Interviewer: Which surface does this minibinder cover on its target, an archaeal thioredoxin-like fold domain-containing protein?

Designer: It lies along an exposed strand and reaches over neighbouring helices and part of the target's tail. The structures and binding effects are all computed predictions, with no measurements behind them.

Interviewer: The target sequence is MEVKLEVFTSPTCPHCPVAIKAIKEISEKYKPYFKTKLVETNVRTPKGLKRARKFGITATPTIVIHGKEEKVGIRGVPTERQLILAIYDAMKEEMPLDLKEKFSQEEGILDSIRKFFSRKNRSIT

The starting binder is NKVKEKIRKIMFEVYKKYKEGKEFKLKMYDKKNGILYDIYSFEGEFYFIQTKTKGGNAIFKLYEIKDENVKDFLKAMDEFIEKNDIELV

Structure prediction before any mutation:
Amino acid sequence: MEVKLEVFTSPTCPHCPVAIKAIKEISEKYKPYFKTKLVETNVRTPKGLKRARKFGITATPTIVIHGKEEKVGIRGVPTERQLILAIYDAMKEEMPLDLKEKFSQEEGILDSIRKFFSRKNRSIT
Amino acid sequence: NKVKEKIRKIMFEVYKKYKEGKEFKLKMYDKKNGILYDIYSFEGEFYFIQTKTKGGNAIFKLYEIKDENVKDFLKAMDEFIEKNDIELV
């Protein structure tokens, strides 16, 4: 599968180069599992600022993983665990067993969100 | 009770503003679970964000709620607020 990663940056953001490097290294490491398309959005441009406001982004770096129907965001420099879990959640793909074992499958707030749109139950827990 | 009625009125006003093409913004907080909820318009579109505010780096999910689903979404949100200790921010 191919996943779009949009990184919101600014020219004066000291952690933004660190985030870009981390994402590139993680993407290369996980190349057998998925391919990434990395796009940088400069929030100091009028267009970049508008996109940041559209997505409720107030700080840089912020990474937005573009899923099919939802977007998952990470504020700050992502960890390997955060990025991989966010990618599979945003894409709604089953994580391979070896990756499930590596990351221990503790699911946080990310999974509870899907129950919000359950068409038959419409329940929110 | 008056709290439930207030919430229904707020959800109705959000729906009305959306259908009229007017801007709206609503922020709510689930203190028990540390989740911030944002409902807002942007260029006539309806957006919803859930942000985890506890436990390190903030992770969030952003949804665009399609026109055919907005009414059902707001009804579900209203029921959710009634069942939980959710604060307006």

Each variant builds on the template, the best design so far. What about Lys61Tyr, on the binder's fourth strand?

Designer: Lys61 forms salt bridges with target Glu70 and Asp89 and packs on Val72 and Ile113, but sits near the like-charged Lys92. Predicted binding hardly changes, so the template stays. Tyrosine hydrogen-bonds to Asp89 and meets Val72, Leu110 and Arg114. The pose shifts, and gains and losses elsewhere may cancel.

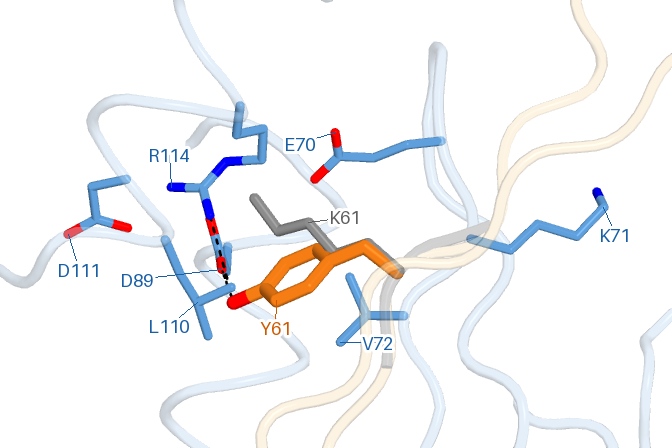
Lys61Tyr near target Glu70, Asp89 and Arg114, with the old side chain gray, the new one orange and target residues blue. Dashes in these pictures mark polar contacts in a single prediction; a bond that most other predictions lack is treated as absent in the text.

Interviewer: And Lys61Ile, replacing that same salt-bridging lysine?

Designer: The modelled interaction gets stronger, and this becomes the template. Isoleucine packs on target Glu70, Leu110 and Arg114. A compact nonpolar group probably suits their hydrocarbon portions, while avoiding repulsion from Lys92.

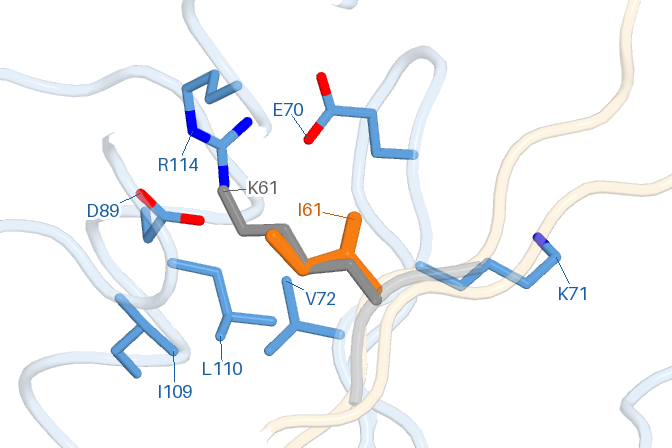
Lys61Ile beside target Glu70, Leu110 and Arg114.

Interviewer: What does Gln50Lys/Asn57Gln do?

Designer: Gln50, on the third strand, rests on target Ile113, while Asn57, on the fourth, hydrogen-bonds to the backbone of Arg75 and Val77. The pair is predicted to weaken binding. Lys50 adds a hydrogen bond to Ile113's backbone and touches Phe116, but Gln57 trades its bonds for contact with Ile109. That loss may matter, though neither swap is isolated.

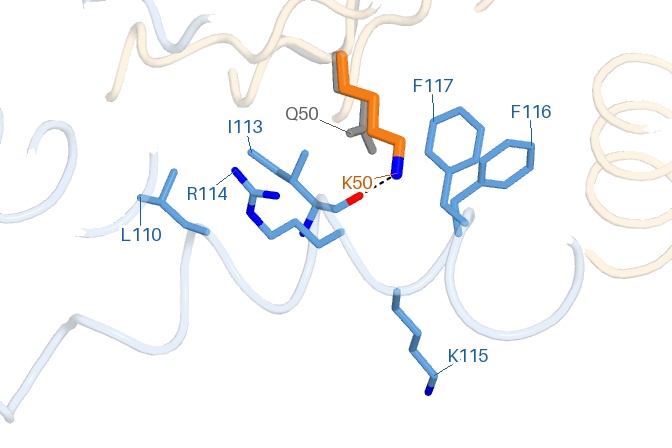
Gln50Lys near target Ile113 and Phe116.

Interviewer: How about Asn57Gln/Ile61Glu?

Designer: Asn57 holds those backbone bonds, and Ile61 lies against target Glu70, Leu110 and Arg114. This variant is inferior by the score. Gln57 again loses the bonds. Glu61 gains a salt bridge with Arg114 but sits near the acidic Glu70 and Asp89, so either swap could be responsible.

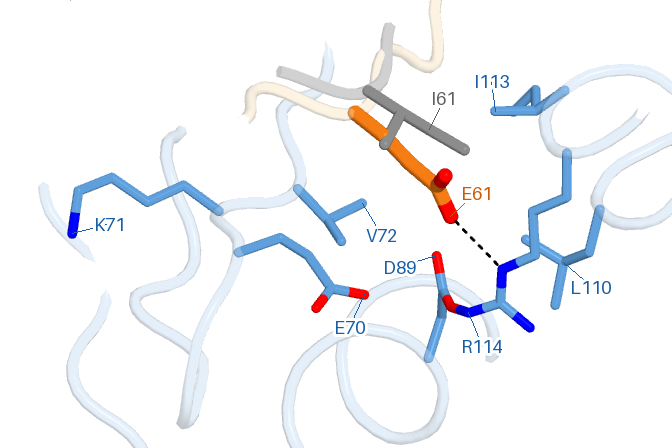
Ile61Glu among target Glu70, Asp89 and Arg114.

Interviewer: What happens with Phe60Ile?

Designer: Phe60, on the fourth strand, covers target Thr62 and Gly73 and pairs with Gly73 backbone to backbone. The variant is far less likely to bind, by the model. Isoleucine keeps the pairing but loses Thr62. Glycine has no side chain, so covering this patch probably takes a broad ring.

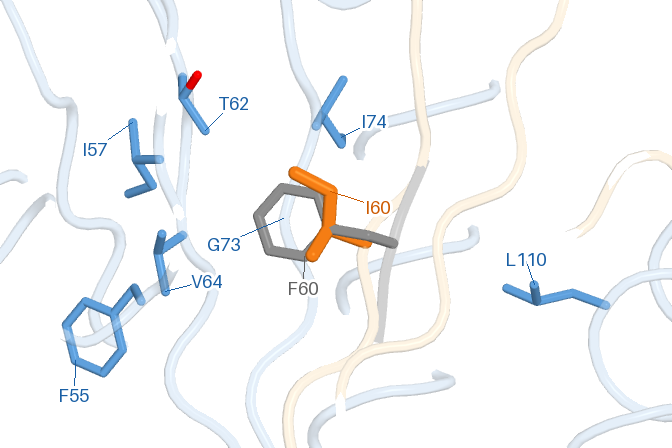
Phe60Ile near target Thr62 and Gly73.

Interviewer: And Phe60Trp/Ile61Lys?

Designer: These replace the ring over target Thr62 and Gly73 and the isoleucine against Glu70, Leu110 and Arg114. The modelled interaction gets weaker. Tryptophan additionally reaches Ile57 and Val64, while lysine regains its salt bridges and its proximity to Lys92. I suspect the lysine, since it reverses an earlier gain.

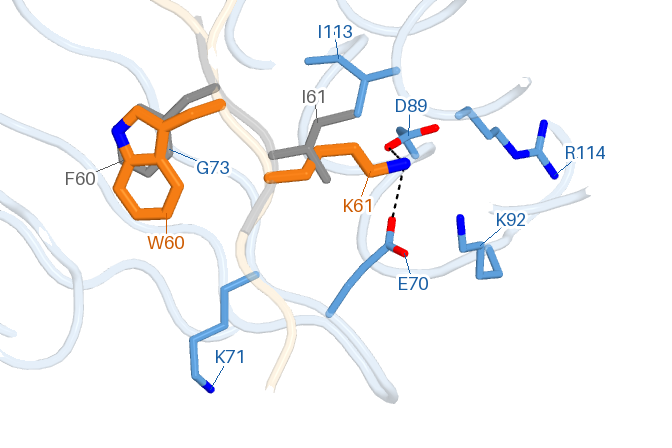
Phe60Trp/Ile61Lys with target Glu70, Gly73, Asp89 and Lys92.

Interviewer: What about Tyr40Trp, on the second strand?

Designer: Tyr40 packs on target Lys54 and hydrogen-bonds to its backbone. The swap is predicted to diminish binding sharply. Tryptophan meets Phe55 and Gly56 instead, without that bond, which suggests the tyrosine hydroxyl is an anchor.

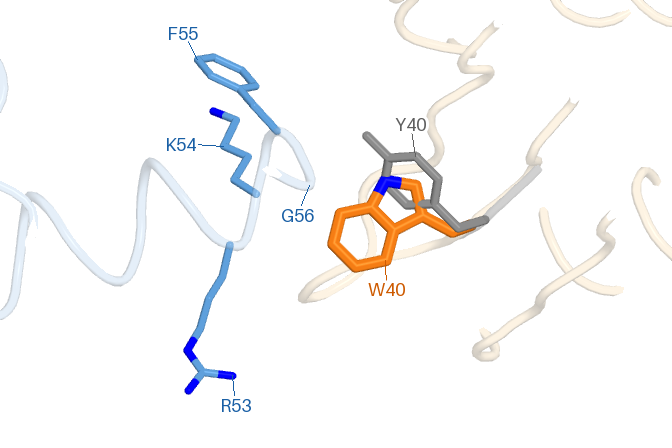
Tyr40Trp beside target Lys54, Phe55 and Gly56.

Interviewer: How does Gln50Ala/Ala76Gly fare?

Designer: Gln50 touches target Ile113, and Ala76, in the binder's second helix, touches Phe116. Together the swaps are predicted to weaken binding. Ala50 still reaches Ile113, while Gly76 only grazes Phe116. Reduced packing or a glycine-loosened helix could contribute, but the effects cannot be separated.

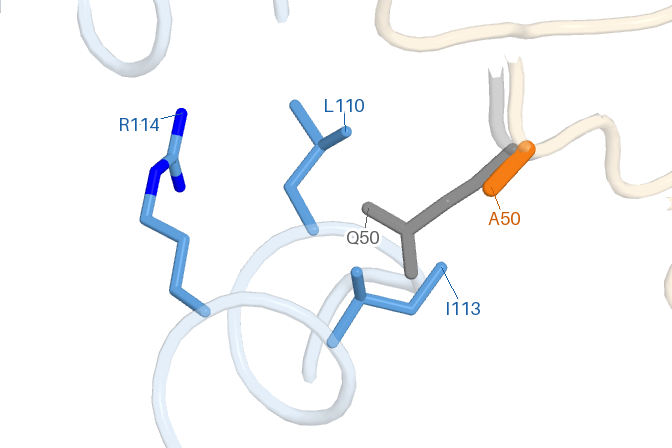
Gln50Ala near target Ile113 and Arg114.

Interviewer: And Ala76Glu on its own?

Designer: It replaces the methyl group against target Phe116, and the variant is about level by the score, so the template stands. Glutamate loses that contact and merely brushes Asn121, suggesting the contact is dispensable.

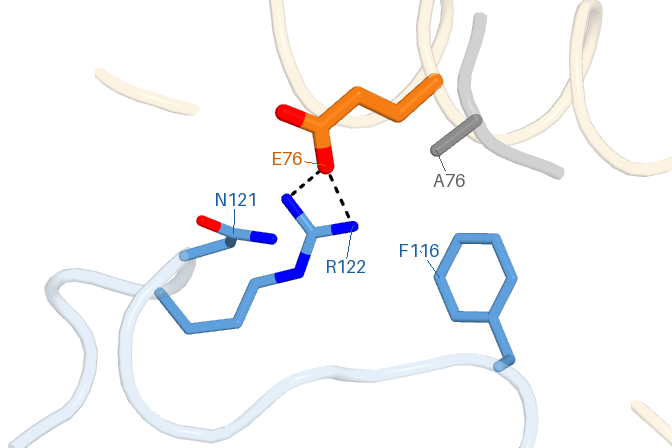
Ala76Glu near target Phe116 and Asn121.

Interviewer: What does Asn33Asp do?

Designer: Asn33 sits in a loop with no lasting target contact. The swap is predicted to boost binding and joins the template. Asp33 forms a salt bridge with target Lys115, as does the binder's Asp30 now. The two acids probably help hold this part of the basic tail.

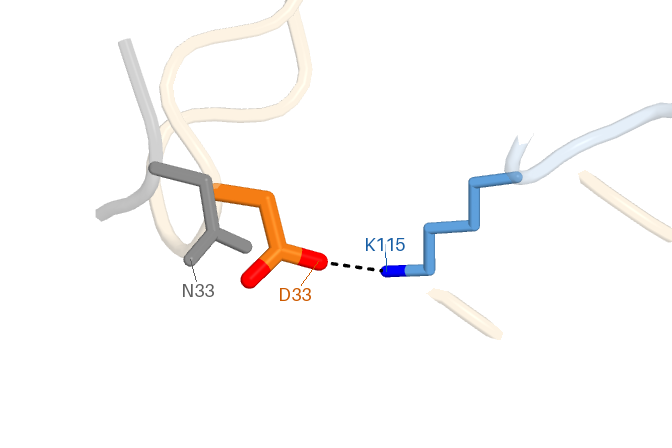
Asn33Asp beside target Lys115.

Interviewer: What about Gln50Glu/Lys54Ile, both on the third strand?

Designer: Gln50 rests on target Ile113, and the binder's Lys54 packs on Ile109 and forms a salt bridge with Glu106. The variant is more likely to bind, by the model, and both swaps carry forward. Glu50 hydrogen-bonds to the backbone of Lys115 and Phe116. Ile54 gives up the salt bridge, packs on Ile109 and Ile113, and bonds through its backbone to Gln82. A carboxylate suits backbone amides and isoleucine suits nonpolar neighbours, so either or both may help.

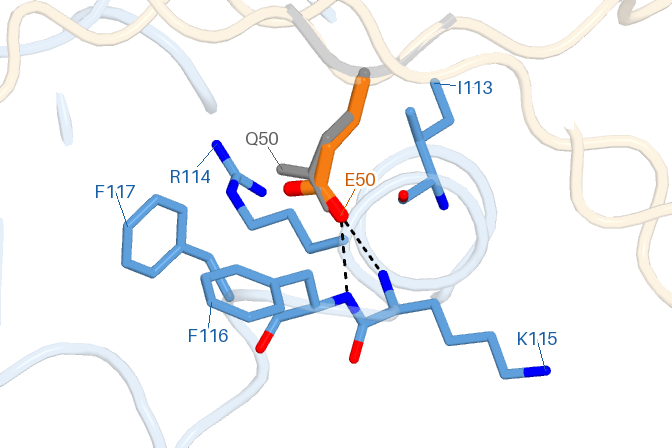
Gln50Glu near target Arg114, Lys115 and Phe116.

Interviewer: And Phe60Tyr/Phe73Leu?

Designer: Phe60 covers target Thr62 and Gly73, while Phe73, in the second helix, meets Phe116, Phe117 and Ile124. The modelled interaction stays much the same, and neither swap is kept. Tyr60 adds a hydrogen bond to the backbone of target Phe55, and Leu73 loses Ile124. Both may be tolerated, or their effects may offset.

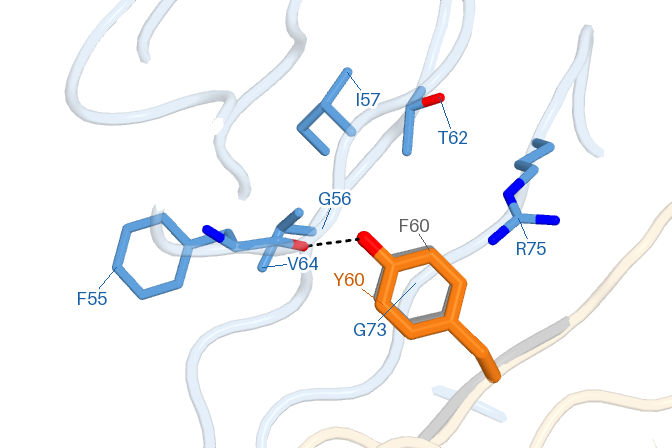
Phe60Tyr near target Phe55, Thr62 and Gly73.

Interviewer: What happens with Glu50Tyr?

Designer: Glu50 packs on target Ile113, Arg114 and Phe116 and holds those two backbone bonds. With tyrosine, the design is less likely to bind, by the model. The ring touches Ile113 and Phe116, but the bonds vanish, along with both aspartates' salt bridges to Lys115. Glutamate seems to help position the tail.

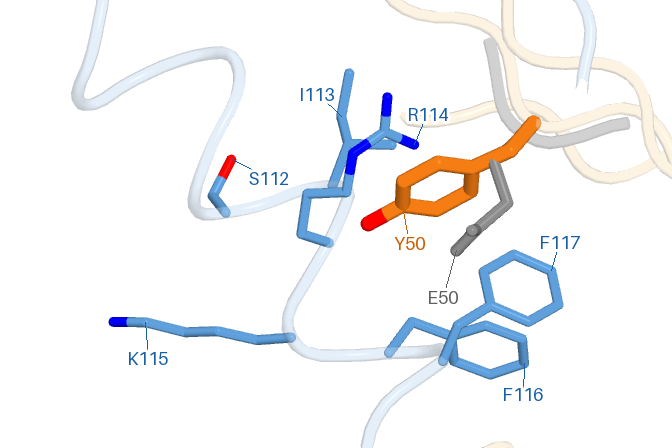
Glu50Tyr beside target Ile113, Lys115 and Phe116.

Interviewer: How about Tyr63Leu?

Designer: Tyr63, on the fourth strand, lies against target Glu70 and Phe117. Predicted binding is essentially unchanged, as is the template. Leucine keeps both contacts and adds Glu69 and Thr125, so the ring appears optional.

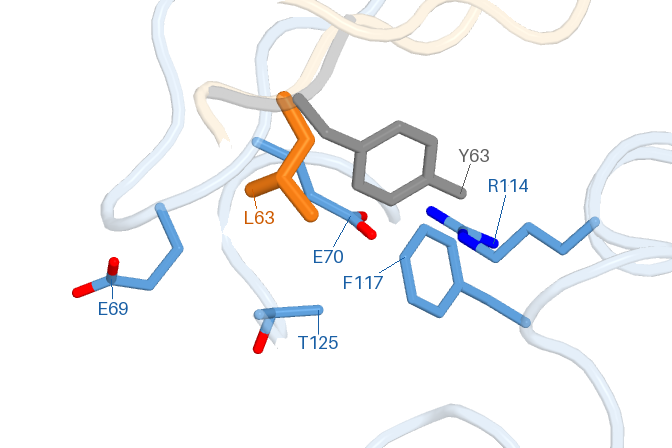
Tyr63Leu near target Glu69, Glu70, Phe117 and Thr125.

Interviewer: And Lys66Tyr/Ala76Arg?

Designer: Lys66, in a loop, grazes target Thr125, and Ala76 touches Phe116. The pair is comparable by the score and is not adopted. Tyr66 finds no stable partner, while Arg76 keeps Phe116. Both positions look peripheral.

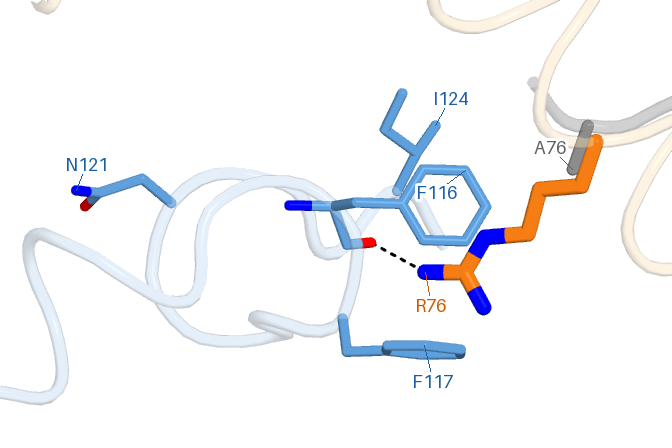
Ala76Arg near target Phe116 and Phe117.

Interviewer: What does Thr51Ser do?

Designer: Thr51, on the third strand, only skims target Arg75 and Ile113. The modelled interaction holds about steady, so the template remains. Serine skims the same residues, suggesting the missing methyl contributes little.

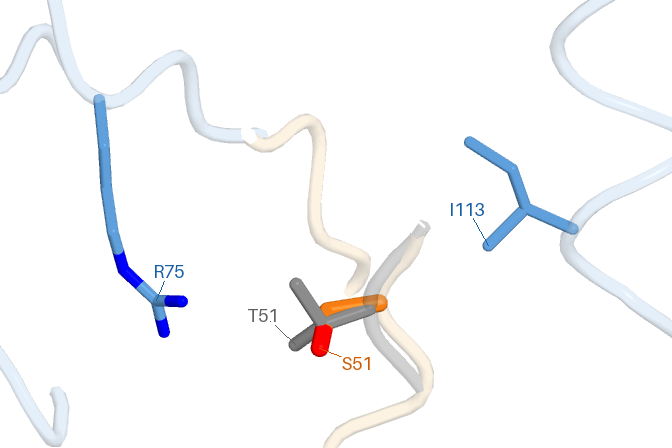
Thr51Ser near target Arg75 and Ile113.

Interviewer: What about Phe60Trp alone?

Designer: Phe60 still covers target Thr62 and Gly73. The swap is predicted to leave binding about the same and is not kept. Tryptophan preserves those contacts and adds Ile57, Val64 and Val72, and the contacts don't explain why this brings no gain. The result supports suspecting Lys61 in the earlier pair, although the template has since changed.

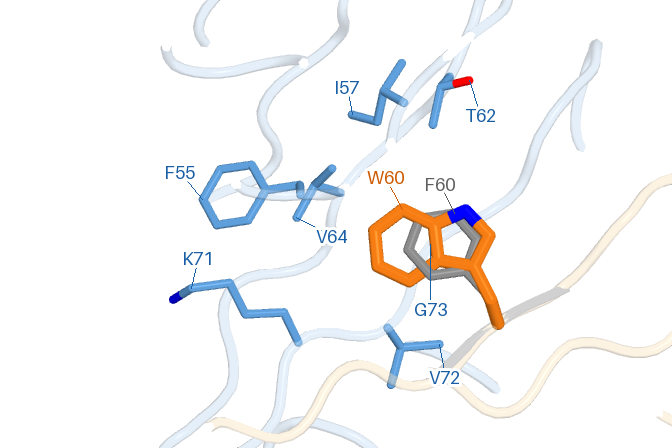
Phe60Trp among target Ile57, Thr62, Val64 and Gly73.

Interviewer: Which design is best overall?

Designer: The one carrying Asn33Asp/Gln50Glu/Lys54Ile/Lys61Ile. It is far superior to the start by the score, and its interface is predicted with confidence.

Its sequence is NKVKEKIRKIMFEVYKKYKEGKEFKLKMYDKKDGILYDIYSFEGEFYFIETKTIGGNAIFILYEIKDENVKDFLKAMDEFIEKNDIELV

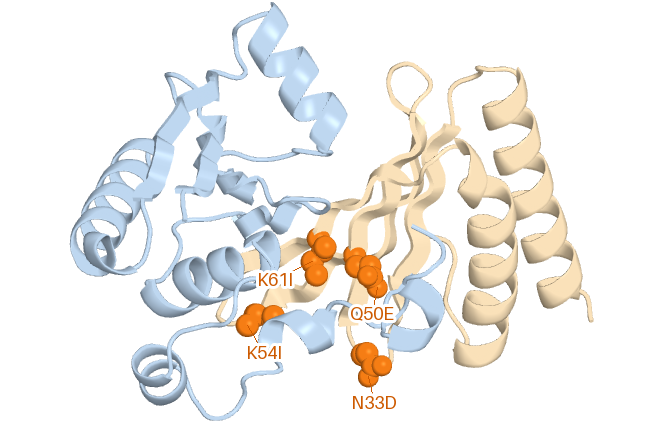
The final complex, with the target pale blue, the binder pale orange and side chains that differ from the start as orange spheres.

Interviewer: What does this target want from a binder?

Designer: The predictions favor a strand whose residues 58, 60 and 62 pair with the backbone of target Arg75, Gly73 and Lys71. On the binder, they favor an aromatic ring at 60, a compact nonpolar side chain at 61, and tyrosine at 40 to bond with the backbone of target Lys54. For the target's tail, they favor acids at binder positions 33 and 50, near Lys115, with Ile54, introduced only alongside Glu50, against Ile109 and Ile113. Binder Phe48, Phe73, Met77 and Phe80 surround target Phe116.

The predictions argue against isoleucine at 60, tryptophan at 40, and tyrosine in place of Glu50. Less conclusively, they disfavor a charge at 61 or lengthening Asn57. Binder positions 51, 63, 66 and 76 look more forgiving, though glycine at 76 remains suspect.